# Reading an antibody interface against an iron transport protein

The target is Fe2+ transport system protein A from Rhodospirillales, possibly just one domain of it. The binder is an antibody Fv with a heavy chain (HC) and a light chain (LC), numbered sequentially along each chain. All structures and binding changes here are computational predictions, not experimental observations.

Target sequence: MIDDCNDCCGDTKNDKTLADLKAGEQSTIICISGDDSLKRRLSSMGVVKGTQISLDRKAPLGDPRAYELMGYKLSLRQAEAKQIVIEG

Starting design: VH: EVQLVQSGAEVKKPGDSLKISCKGSGYTFSDSYLGWVRQKPGKGLEWMGIIDVRFLRTRYSPSSLGQVSISVDKSISTAYLQWSSLKASDTAMYYCARLDFGDSIPIPETYVQYWGQGTLVTVSS VL: QSVLTQPPSVSAAPGQKVTISCSGSNSNIGLFSVSWYQQLPETAPKLLIYENSKRPSGIPDRFSGSKSGTSATLGITGLQTGDEADYYCGTFDIGTSINVFGTGTKVTVL

Co-folded model of the target and the binder:
């Protein structure tokens, strides 16, 4: 059984998302608000609640943007990043 | 030139505490990923953990979680591996390593470009 | 913790070719590129190959790497006595959330 707490987003209006992360910042994923297809794909790549994540040290402005996880990078479109809620 | 210089060999007894060090030079230490790799006698290489020095965030291998601590002192560009109570099974060569990202798309991963010379830790009666 | 499996040893005469396999899964080699390390006797490991097939400066082109599916291969042509060493593959593993090494392969020059 997949733990839905990785997908558990309550009321998320005005929440900070990965799209809001700035160069030089890090955060921790709280939840993923997108549909089940997005949630499963992100989970298979380690993007789940509790994942520590930062913007790539050399990320240019644009879309998609690269994010650093501990040991690899992941490129996310802005539409995807907006659905990943992070600590504030 | 990038260098990782580790502290000298240690001979210890079970139950002793120990903190070994790895000093980085020739690059921006605070902007790096650094980790520790263990090699027990006659065995292969095994990751123990890594630290994102910029944010002081650590990730441990399952076998090392709760067994050791990884820390850094940015002011002297030095990383540490620390035990509160050594066991005979901790006898090994310990390498520090700087991890770099590749440029592969879509999912670059880290690899080790620079290795320290190793610190031999012997734990015996 | 041995999520990446390599043959324990391979051997060949000088001038010959050896290949070393590294077998992983969809949680590691299937997602991420592979690096290879040479560890000569009594020395620290050294990077041979990164991003599946790239050689750092100073590594001769007789060392080559490739990846297919969930497996990777290191090739050594023109085998020399100085190539006698242990060789390790490495990558990231989603399952353990950290980098991993293969089990290691001892190359013997006959």
């Amino acid at each position: 059984m997949i733990d839905d707490c990785n997908d558990c987003c309550g009321d998320t209006k005005n929440d900070k998302t990965l799209a809001d992360l700035k160069a030089g910042e890090q955060s921790t994923i709280i939840c993923i608000s997108g549909d089940d297809s997005l949630k499963r794909r992100l989970s298979s790549m380690g993007v789940v609640k509790g994942t520590q994540i930062s913007l790539d040290r050399k990320a240019p402005l644009g879309d998609p943007r690269a994010y650093e996880l501990m040991g690899y990078k992941l490129s996310l479109r802005q539409a995807e990043a907006k659905q990943i809620v992070i600590e504030g | 030139e990038v260098q990782l210089v580790q502290s000298g060999a240690e001979v210890k007894k079970p139950g002793d505490s120990l903190k070994i060090s790895c000093k980085g030079s020739g690059y921006t230490f605070s902007d790096s990923y650094l980790g520790w790799v263990r090699q027990k006698p006659g065995k292969g290489l095994e990751w123990m953990g890594i630290i994102d020095v910029r944010f002081l965030r650590t990730r441990y291998s399952p076998s090392s979680l709760g067994q050791v601590s990884i820390s850094v002192d940015k002011s002297i560009s030095t990383a540490y591996l620390q035990w509160s109570s050594l066991k005979a099974s901790d006898t090994a060569m310990y390498y520090c390593a700087r991890l770099d990202f590749g440029d592969s798309i879509p999912i670059p991963e880290t690899y080790v470009q620079y290795w320290g010379q190793g610190t031999l830790v012997t734990v015996s009666s | 913790q041995s999520v990446l499996t390599q043959p324990p040893s391979v051997s060949a005469a000088p001038g010959q070719k050896v290949t070393i396999s590294c077998s992983g899964s969809n949680s590691n080699i299937g997602l991420f590129s592979v690096s290879w390390y040479q560890q000569l006797p009594e020395t620290a490991p050294k990077l041979l190959i990164y991003e599946n097939s790239k050689r750092p400066s100073g590594i001769p082109d007789r060392f080559s790497g490739s990846k297919s599916g969930t497996s990777a291969t290191l090739g050594i042509t023109g085998l020399q006595t100085g190539d006698e060493a242990d060789y390790y593959c490495g990558t990231f593993d989603i399952g353990t959330s950290i980098n991993v090494f293969g089990t290691g392969t001892k190359v013997t020059v006959l």

In the starting design, CDR-H3 lies along the target's G71 to K73 stretch, where HC P108 and T110 make backbone hydrogen bonds and HC F101 rests against E68, Y72 and K73. HC I107 and LC F32, F92 and I94 also gather around target Y72.

Nearby, HC D31 and D52 form salt bridges with target R57, while HC Y33 hydrogen-bonds to target E68 and touches M70. HC F55 and R57 reach toward the target loop containing Q26.

Each variant is compared with the working design, the best one so far.

## 1. HC F55->T and LC F92->K

Problem: What would you expect if HC F55->T and LC F92->K were applied to the binder?

Solution: Expect much weaker binding, with no reliable pose predicted. HC F55 in CDR-H2 covers target G24, E25, Q26 and S54, and LC F92 in CDR-L3 sits against target G71 and Y72. Threonine offers less surface and lysine brings a charge, so either could be responsible. The starting design stays.

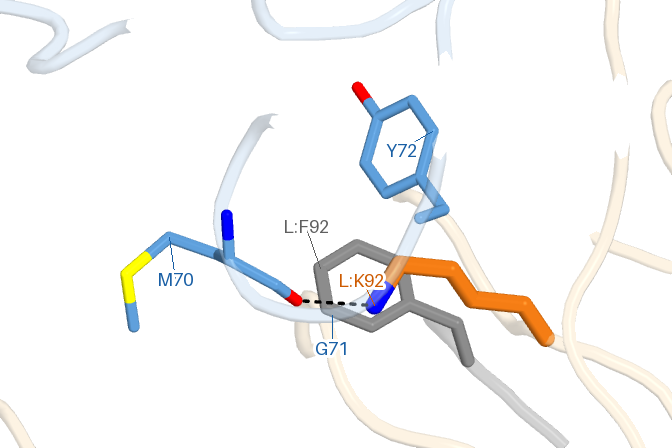
LC F92->K near target M70, G71 and Y72, with the old side chain gray, the new one orange and target residues blue. Dashes in these pictures mark polar contacts in a single prediction; the text follows the consensus of the predictions, so the two can differ.

## 2. HC R57->H

Problem: Gain, loss or no change from HC R57->H?

Solution: A predicted loss, so we keep arginine. This CDR-H2 residue hydrogen-bonds to target Q26 and lies against Q26 and Q52. Histidine's rigid ring may fit these polar neighbors poorly, though the modelled pose is too uncertain to tell.

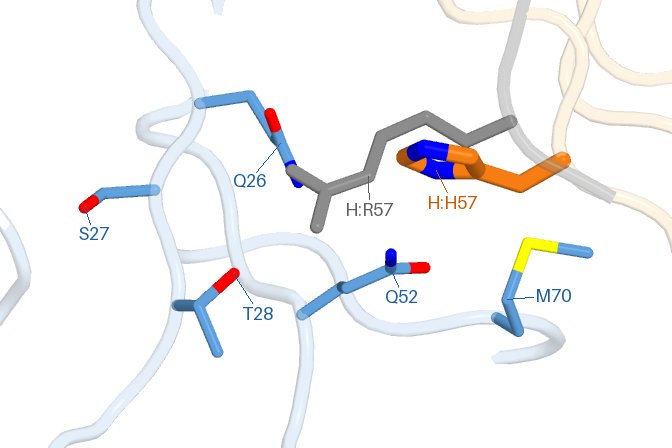
HC R57->H beside target Q26, S27, T28, Q52 and M70.

## 3. LC F92->H

Problem: Does LC F92->H cost us anything in binding to the target?

Solution: No, it brings a large predicted gain and becomes the working design. Histidine touches target G71 and Y72 just as phenylalanine does, so these contacts don't explain the gain. One possibility is that a smaller, more polar ring better suits the glycine backbone and tyrosine here.

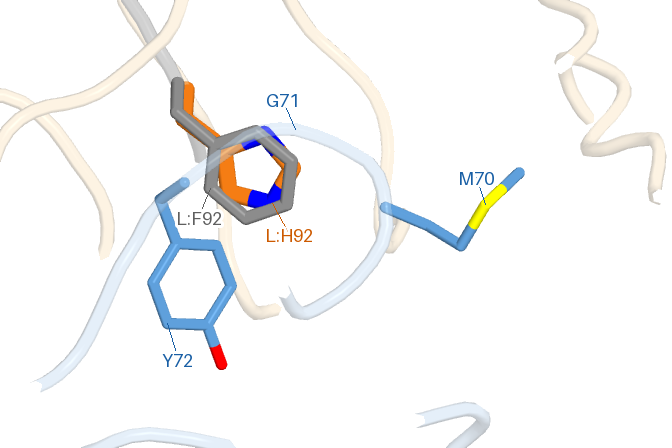
LC F92->H beside target M70, G71 and Y72.

## 4. HC F101->V

Problem: What would you expect from HC F101->V?

Solution: Expect much weaker binding, and the substitution is dropped. Valine still touches target Y72 and K73 but trades E68 for G71. Elsewhere, HC D103 gains a salt bridge to target K73 and HC Y33 a hydrogen bond to the target L69 backbone.

However, the backbone bond between HC P108 and target K73 disappears, as does the bond from HC R57 to target T28. The phenyl ring may hold CDR-H3 in register, and the new contacts apparently cannot compensate.

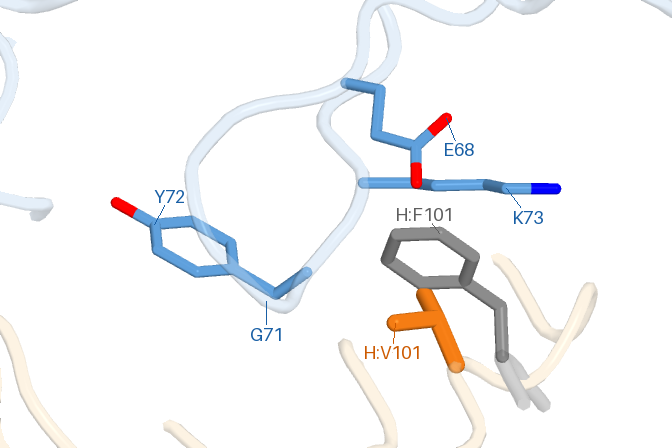
HC F101->V among target E68, G71, Y72 and K73.

## 5. HC Y33->D and HC F101->Y

Problem: Gain, loss or no change from HC Y33->D with HC F101->Y?

Solution: A large predicted loss, with no dependable pose, so neither is kept. In the working design, HC Y33 in CDR-H1 hydrogen-bonds to target R57 and E68 and rests on R57 and M70. Aspartate removes that ring and could repel E68. Tyrosine at HC 101 adds a hydroxyl near target E68, Y72 and K73, but its effect cannot be separated out.

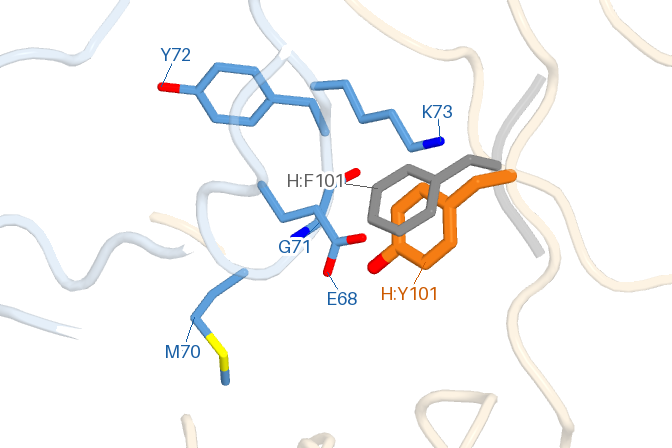
HC F101->Y, laid onto the earlier design's pose, with target E68, M70, G71, Y72 and K73.

## 6. HC S32->Y and HC F101->S

Problem: Does pairing HC S32->Y with HC F101->S cost us anything?

Solution: Yes, predicted binding falls sharply and we discard both. HC S32 only grazes target R57, and tyrosine could crowd that spot. Serine at HC 101 removes the ring lying against target E68, Y72 and K73. That echoes the valine result, but with paired substitutions and no trustworthy pose, the cause stays open.

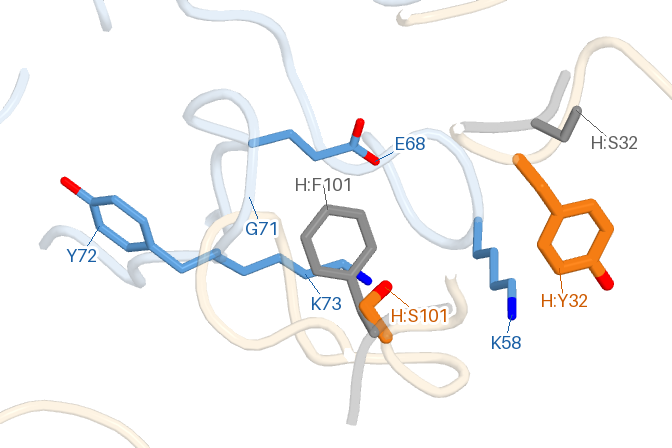
HC F101->S and HC S32->Y, laid onto the earlier design's pose, with target K58, E68, G71, Y72 and K73.

## 7. HC R57->Q and HC I107->Y

Problem: What would you expect from HC R57->Q together with HC I107->Y?

Solution: Expect much weaker binding, so the working design stands. HC R57 currently hydrogen-bonds to target Q26, T28 and the S27 backbone, while HC I107 in CDR-H3 touches target L74. Glutamine may not reproduce those bonds, or tyrosine may be too bulky beside the leucine. No convincing pose emerges to decide between them.

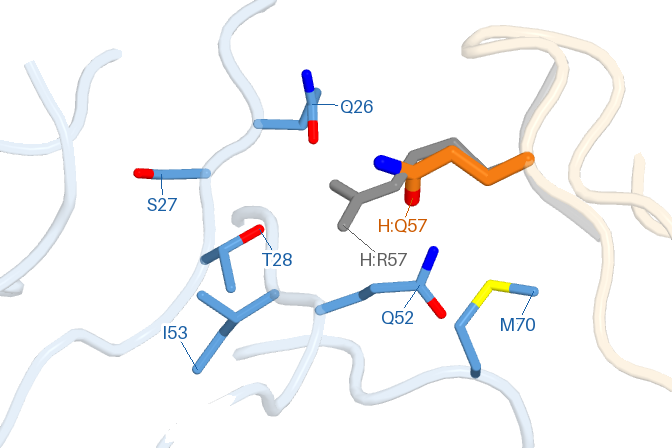
HC R57->Q, laid onto the earlier design's pose, with target Q26, S27, T28, Q52, I53 and M70.

## 8. HC F101->V and LC I94->L

Problem: Gain, loss or no change from HC F101->V with LC I94->L?

Solution: A large predicted loss, with an unresolved pose, and neither carries forward. LC I94 in CDR-L3 nestles against target G46 and Y72, and leucine keeps its greasy character while moving the branch point. Valine at HC 101 already fares badly alone, so we learn only that leucine does not rescue it.

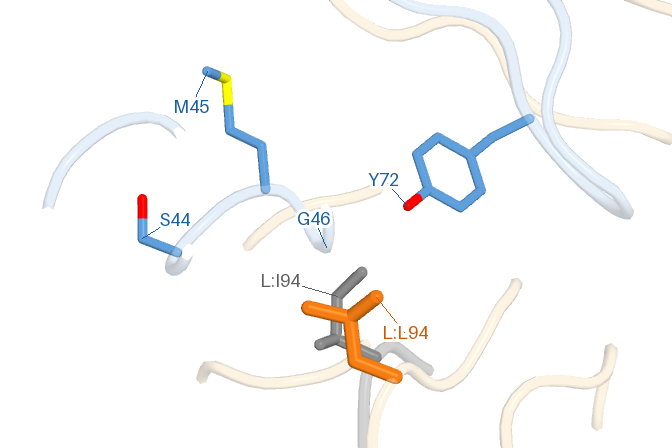
LC I94->L beside target S44, M45, G46 and Y72.

## 9. HC R59->A

Problem: Does HC R59->A cost us anything in binding?

Solution: Yes, the predicted cost is large, and arginine stays. HC R59 in CDR-H2 hydrogen-bonds to Q52 on a target strand. Alanine can neither reach that far nor bond through its side chain. The variant has no reliable pose, but this lone substitution suggests that a long, polar side chain matters here.

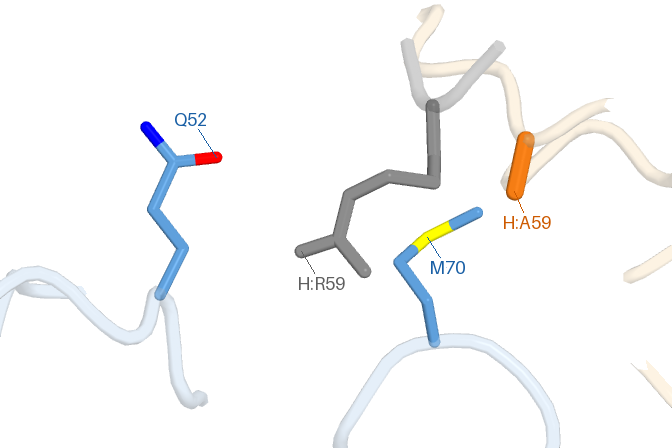
HC R59->A near target Q52 and M70.

## 10. HC Y33->F and HC F55->W

Problem: What would you expect from HC Y33->F plus HC F55->W?

Solution: Expect much weaker binding, with no settled pose, so both are dropped. Phenylalanine at HC 33 lacks the hydroxyl that lets tyrosine hydrogen-bond to target R57 and E68. Tryptophan at HC 55 must fit a larger ring against target G24 to Q26 and S54. Either might explain the result, and staying aromatic is evidently not enough.

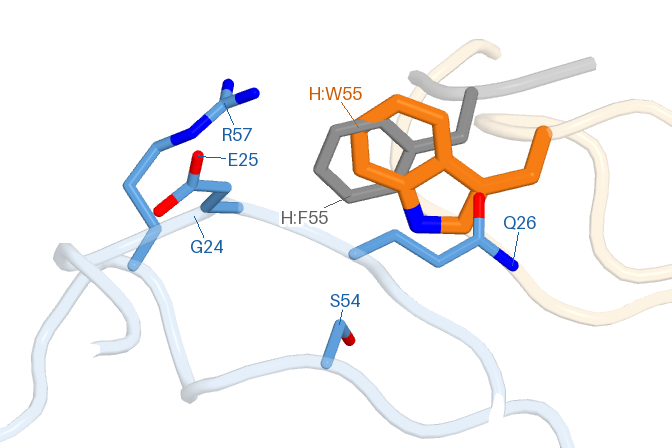
HC F55->W with target G24, E25, Q26, S54 and R57.

## 11. HC F101->L

Problem: Gain, loss or no change from HC F101->L?

Solution: A large predicted loss, and phenylalanine remains. The binder shifts, leaving leucine away from target E68, Y72 and K73 and only brushing V48. HC Y33 leaves target M70, and HC R57 loses its bond to target T28. As with valine, the backbone bond between HC P108 and target K73 goes too. This position seems to need a flat ring as well as hydrophobicity.

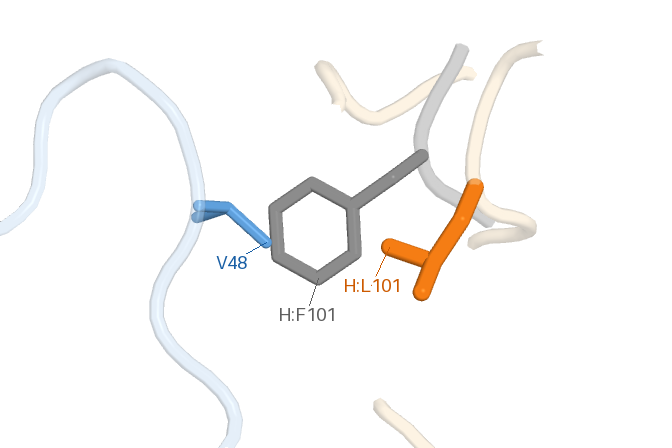
HC F101->L near target V48, with the old binder laid onto the new pose.

## 12. HC R54->Y and LC H92->Q

Problem: Does HC R54->Y with LC H92->Q cost us anything?

Solution: Yes, predicted binding is much weaker, and we keep neither. HC R54 in CDR-H2 lies against target R57 despite their shared positive charge. Tyrosine would relieve that repulsion but also changes the shape, while glutamine at LC 92 removes the ring beside target G71 and Y72. Without a credible pose, we cannot assign blame.

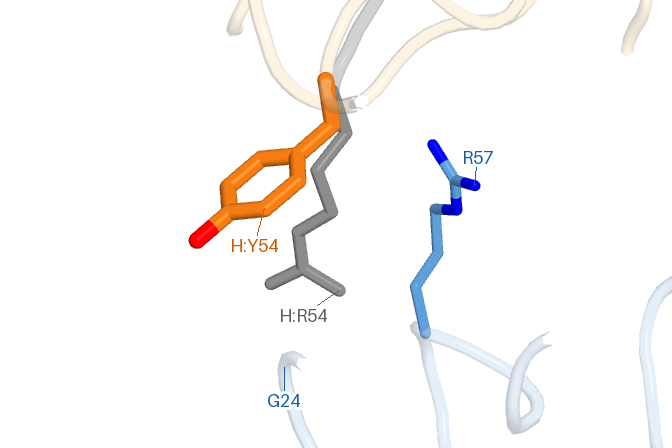
HC R54->Y, laid onto the earlier design's pose, with target G24 and R57.

## 13. HC R57->G and HC E109->K

Problem: What would you expect from HC R57->G and HC E109->K?

Solution: Expect much weaker binding and an uncertain pose, leaving the working design unchanged. Glycine removes the side chain that bonds to target Q26 through T28 and may loosen CDR-H2. HC E109 in CDR-H3 only skims target G71 and Y72, but reversing its charge not far from target K73 could also hurt.

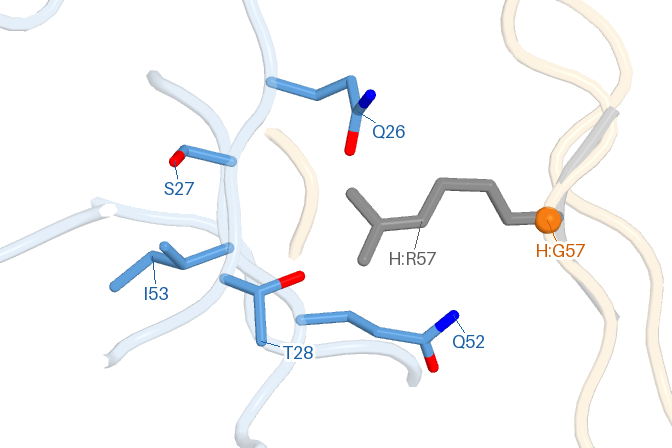
HC R57->G, laid onto the earlier design's pose, with target Q26, S27, T28, Q52 and I53.

## 14. HC R57->S and HC I107->M

Problem: Gain, loss or no change from HC R57->S with HC I107->M?

Solution: A predicted gain, and both join the working design. Serine gives up the bonds to target S27 and T28, but keeps one to Q26, adds one to Q52 and touches M70. Methionine at HC 107 retains target L74 and also reaches M45 and Y72.

Arginine's length is therefore not essential at HC 57. A compact hydroxyl may fit where histidine does not, and flexible methionine may fill the hydrophobic patch better than isoleucine. Neither is tested alone, so the credit belongs to the pair.

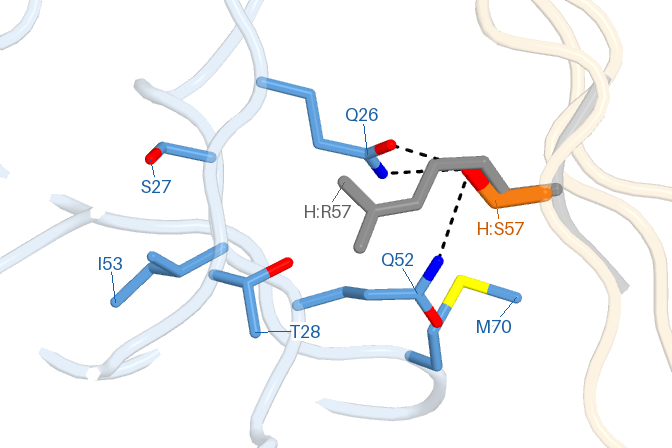
HC R57->S with target Q26, S27, T28, Q52, I53 and M70.

## 15. HC R59->H and HC T110->L

Problem: Does HC R59->H with HC T110->L cost us anything?

Solution: Yes, the predicted loss is large, no firm pose appears, and both are rejected. HC R59 now makes only light contact with target G50, Q52 and M70, and histidine shortens its reach. HC T110 sits against target G71, bonding to its backbone through both main chain and side chain. Leucine lacks the hydroxyl and could crowd that close approach, though either substitution may be at fault.

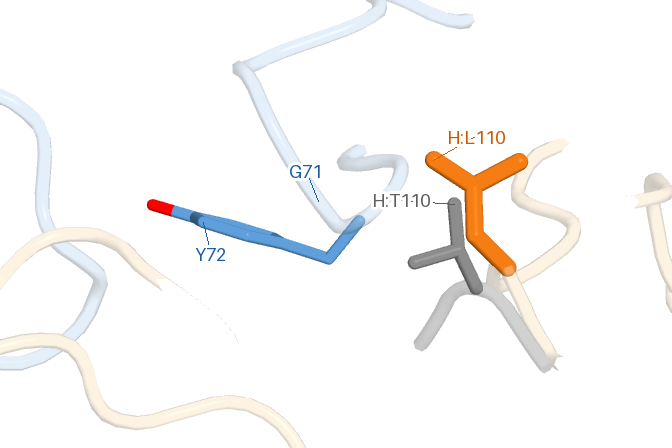
HC T110->L, laid onto the earlier design's pose, with target G71 and Y72.

## 16. HC T58->P and HC E109->T

Problem: What would you expect from HC T58->P and HC E109->T?

Solution: Expect stronger binding, and both are kept. Threonine at HC 58 only brushes target Q52 and M70, whereas proline's backbone hydrogen-bonds to Q52, perhaps because its ring steadies CDR-H2. Threonine at HC 109 removes a charge and remains as peripheral to target G71 and Y72 as glutamate was. The new bond is suggestive, but neither substitution is isolated.

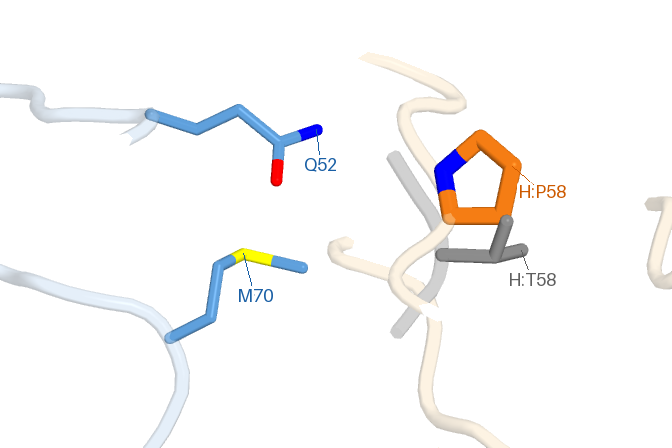
HC T58->P beside target Q52 and M70.

## The final design

The best design carries LC F92->H and HC R57->S, T58->P, I107->M and E109->T. It is predicted to bind much better than the starting design, with a confidently modelled interface.

Final design: VH: EVQLVQSGAEVKKPGDSLKISCKGSGYTFSDSYLGWVRQKPGKGLEWMGIIDVRFLSPRYSPSSLGQVSISVDKSISTAYLQWSSLKASDTAMYYCARLDFGDSIPMPTTYVQYWGQGTLVTVSS VL: QSVLTQPPSVSAAPGQKVTISCSGSNSNIGLFSVSWYQQLPETAPKLLIYENSKRPSGIPDRFSGSKSGTSATLGITGLQTGDEADYYCGTHDIGTSINVFGTGTKVTVL

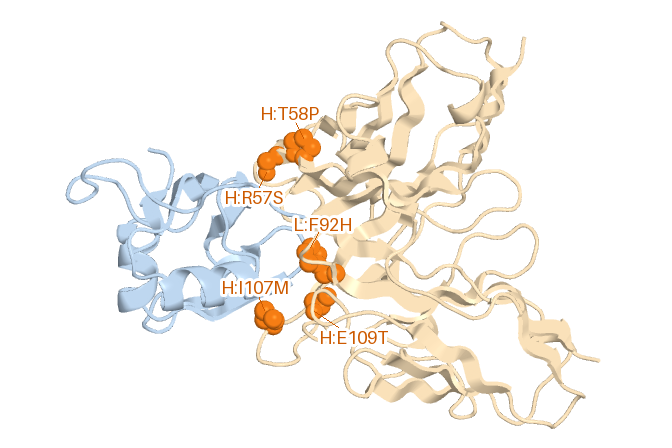
The whole final complex, with the target pale blue, the binder pale orange and side chains that differ from the start as orange spheres.

## What this target wants

Around target G71 to L74, the predictions favor phenylalanine at HC 101 and histidine at LC 92, both supported by single substitutions. The best design also keeps backbone bonds from HC P108 and T110, with hydrophobic HC M107, LC F32 and LC I94 against target Y72.

Around target Q26 and Q52, they favor polar partners, including a long arginine at HC 59. Serine at HC 57 is favored alongside methionine at HC 107, and proline at HC 58 alongside threonine at HC 109. Target R57 is met by acidic HC D31 and D52 and by HC Y33, whose hydroxyl also reaches target E68. HC F55 covers target G24 to Q26.

The predictions argue most clearly against valine or leucine at HC 101, alanine at HC 59 and histidine at HC 57. Replacing HC Y33, F55 or T110 also looks risky, although that evidence comes only from paired substitutions.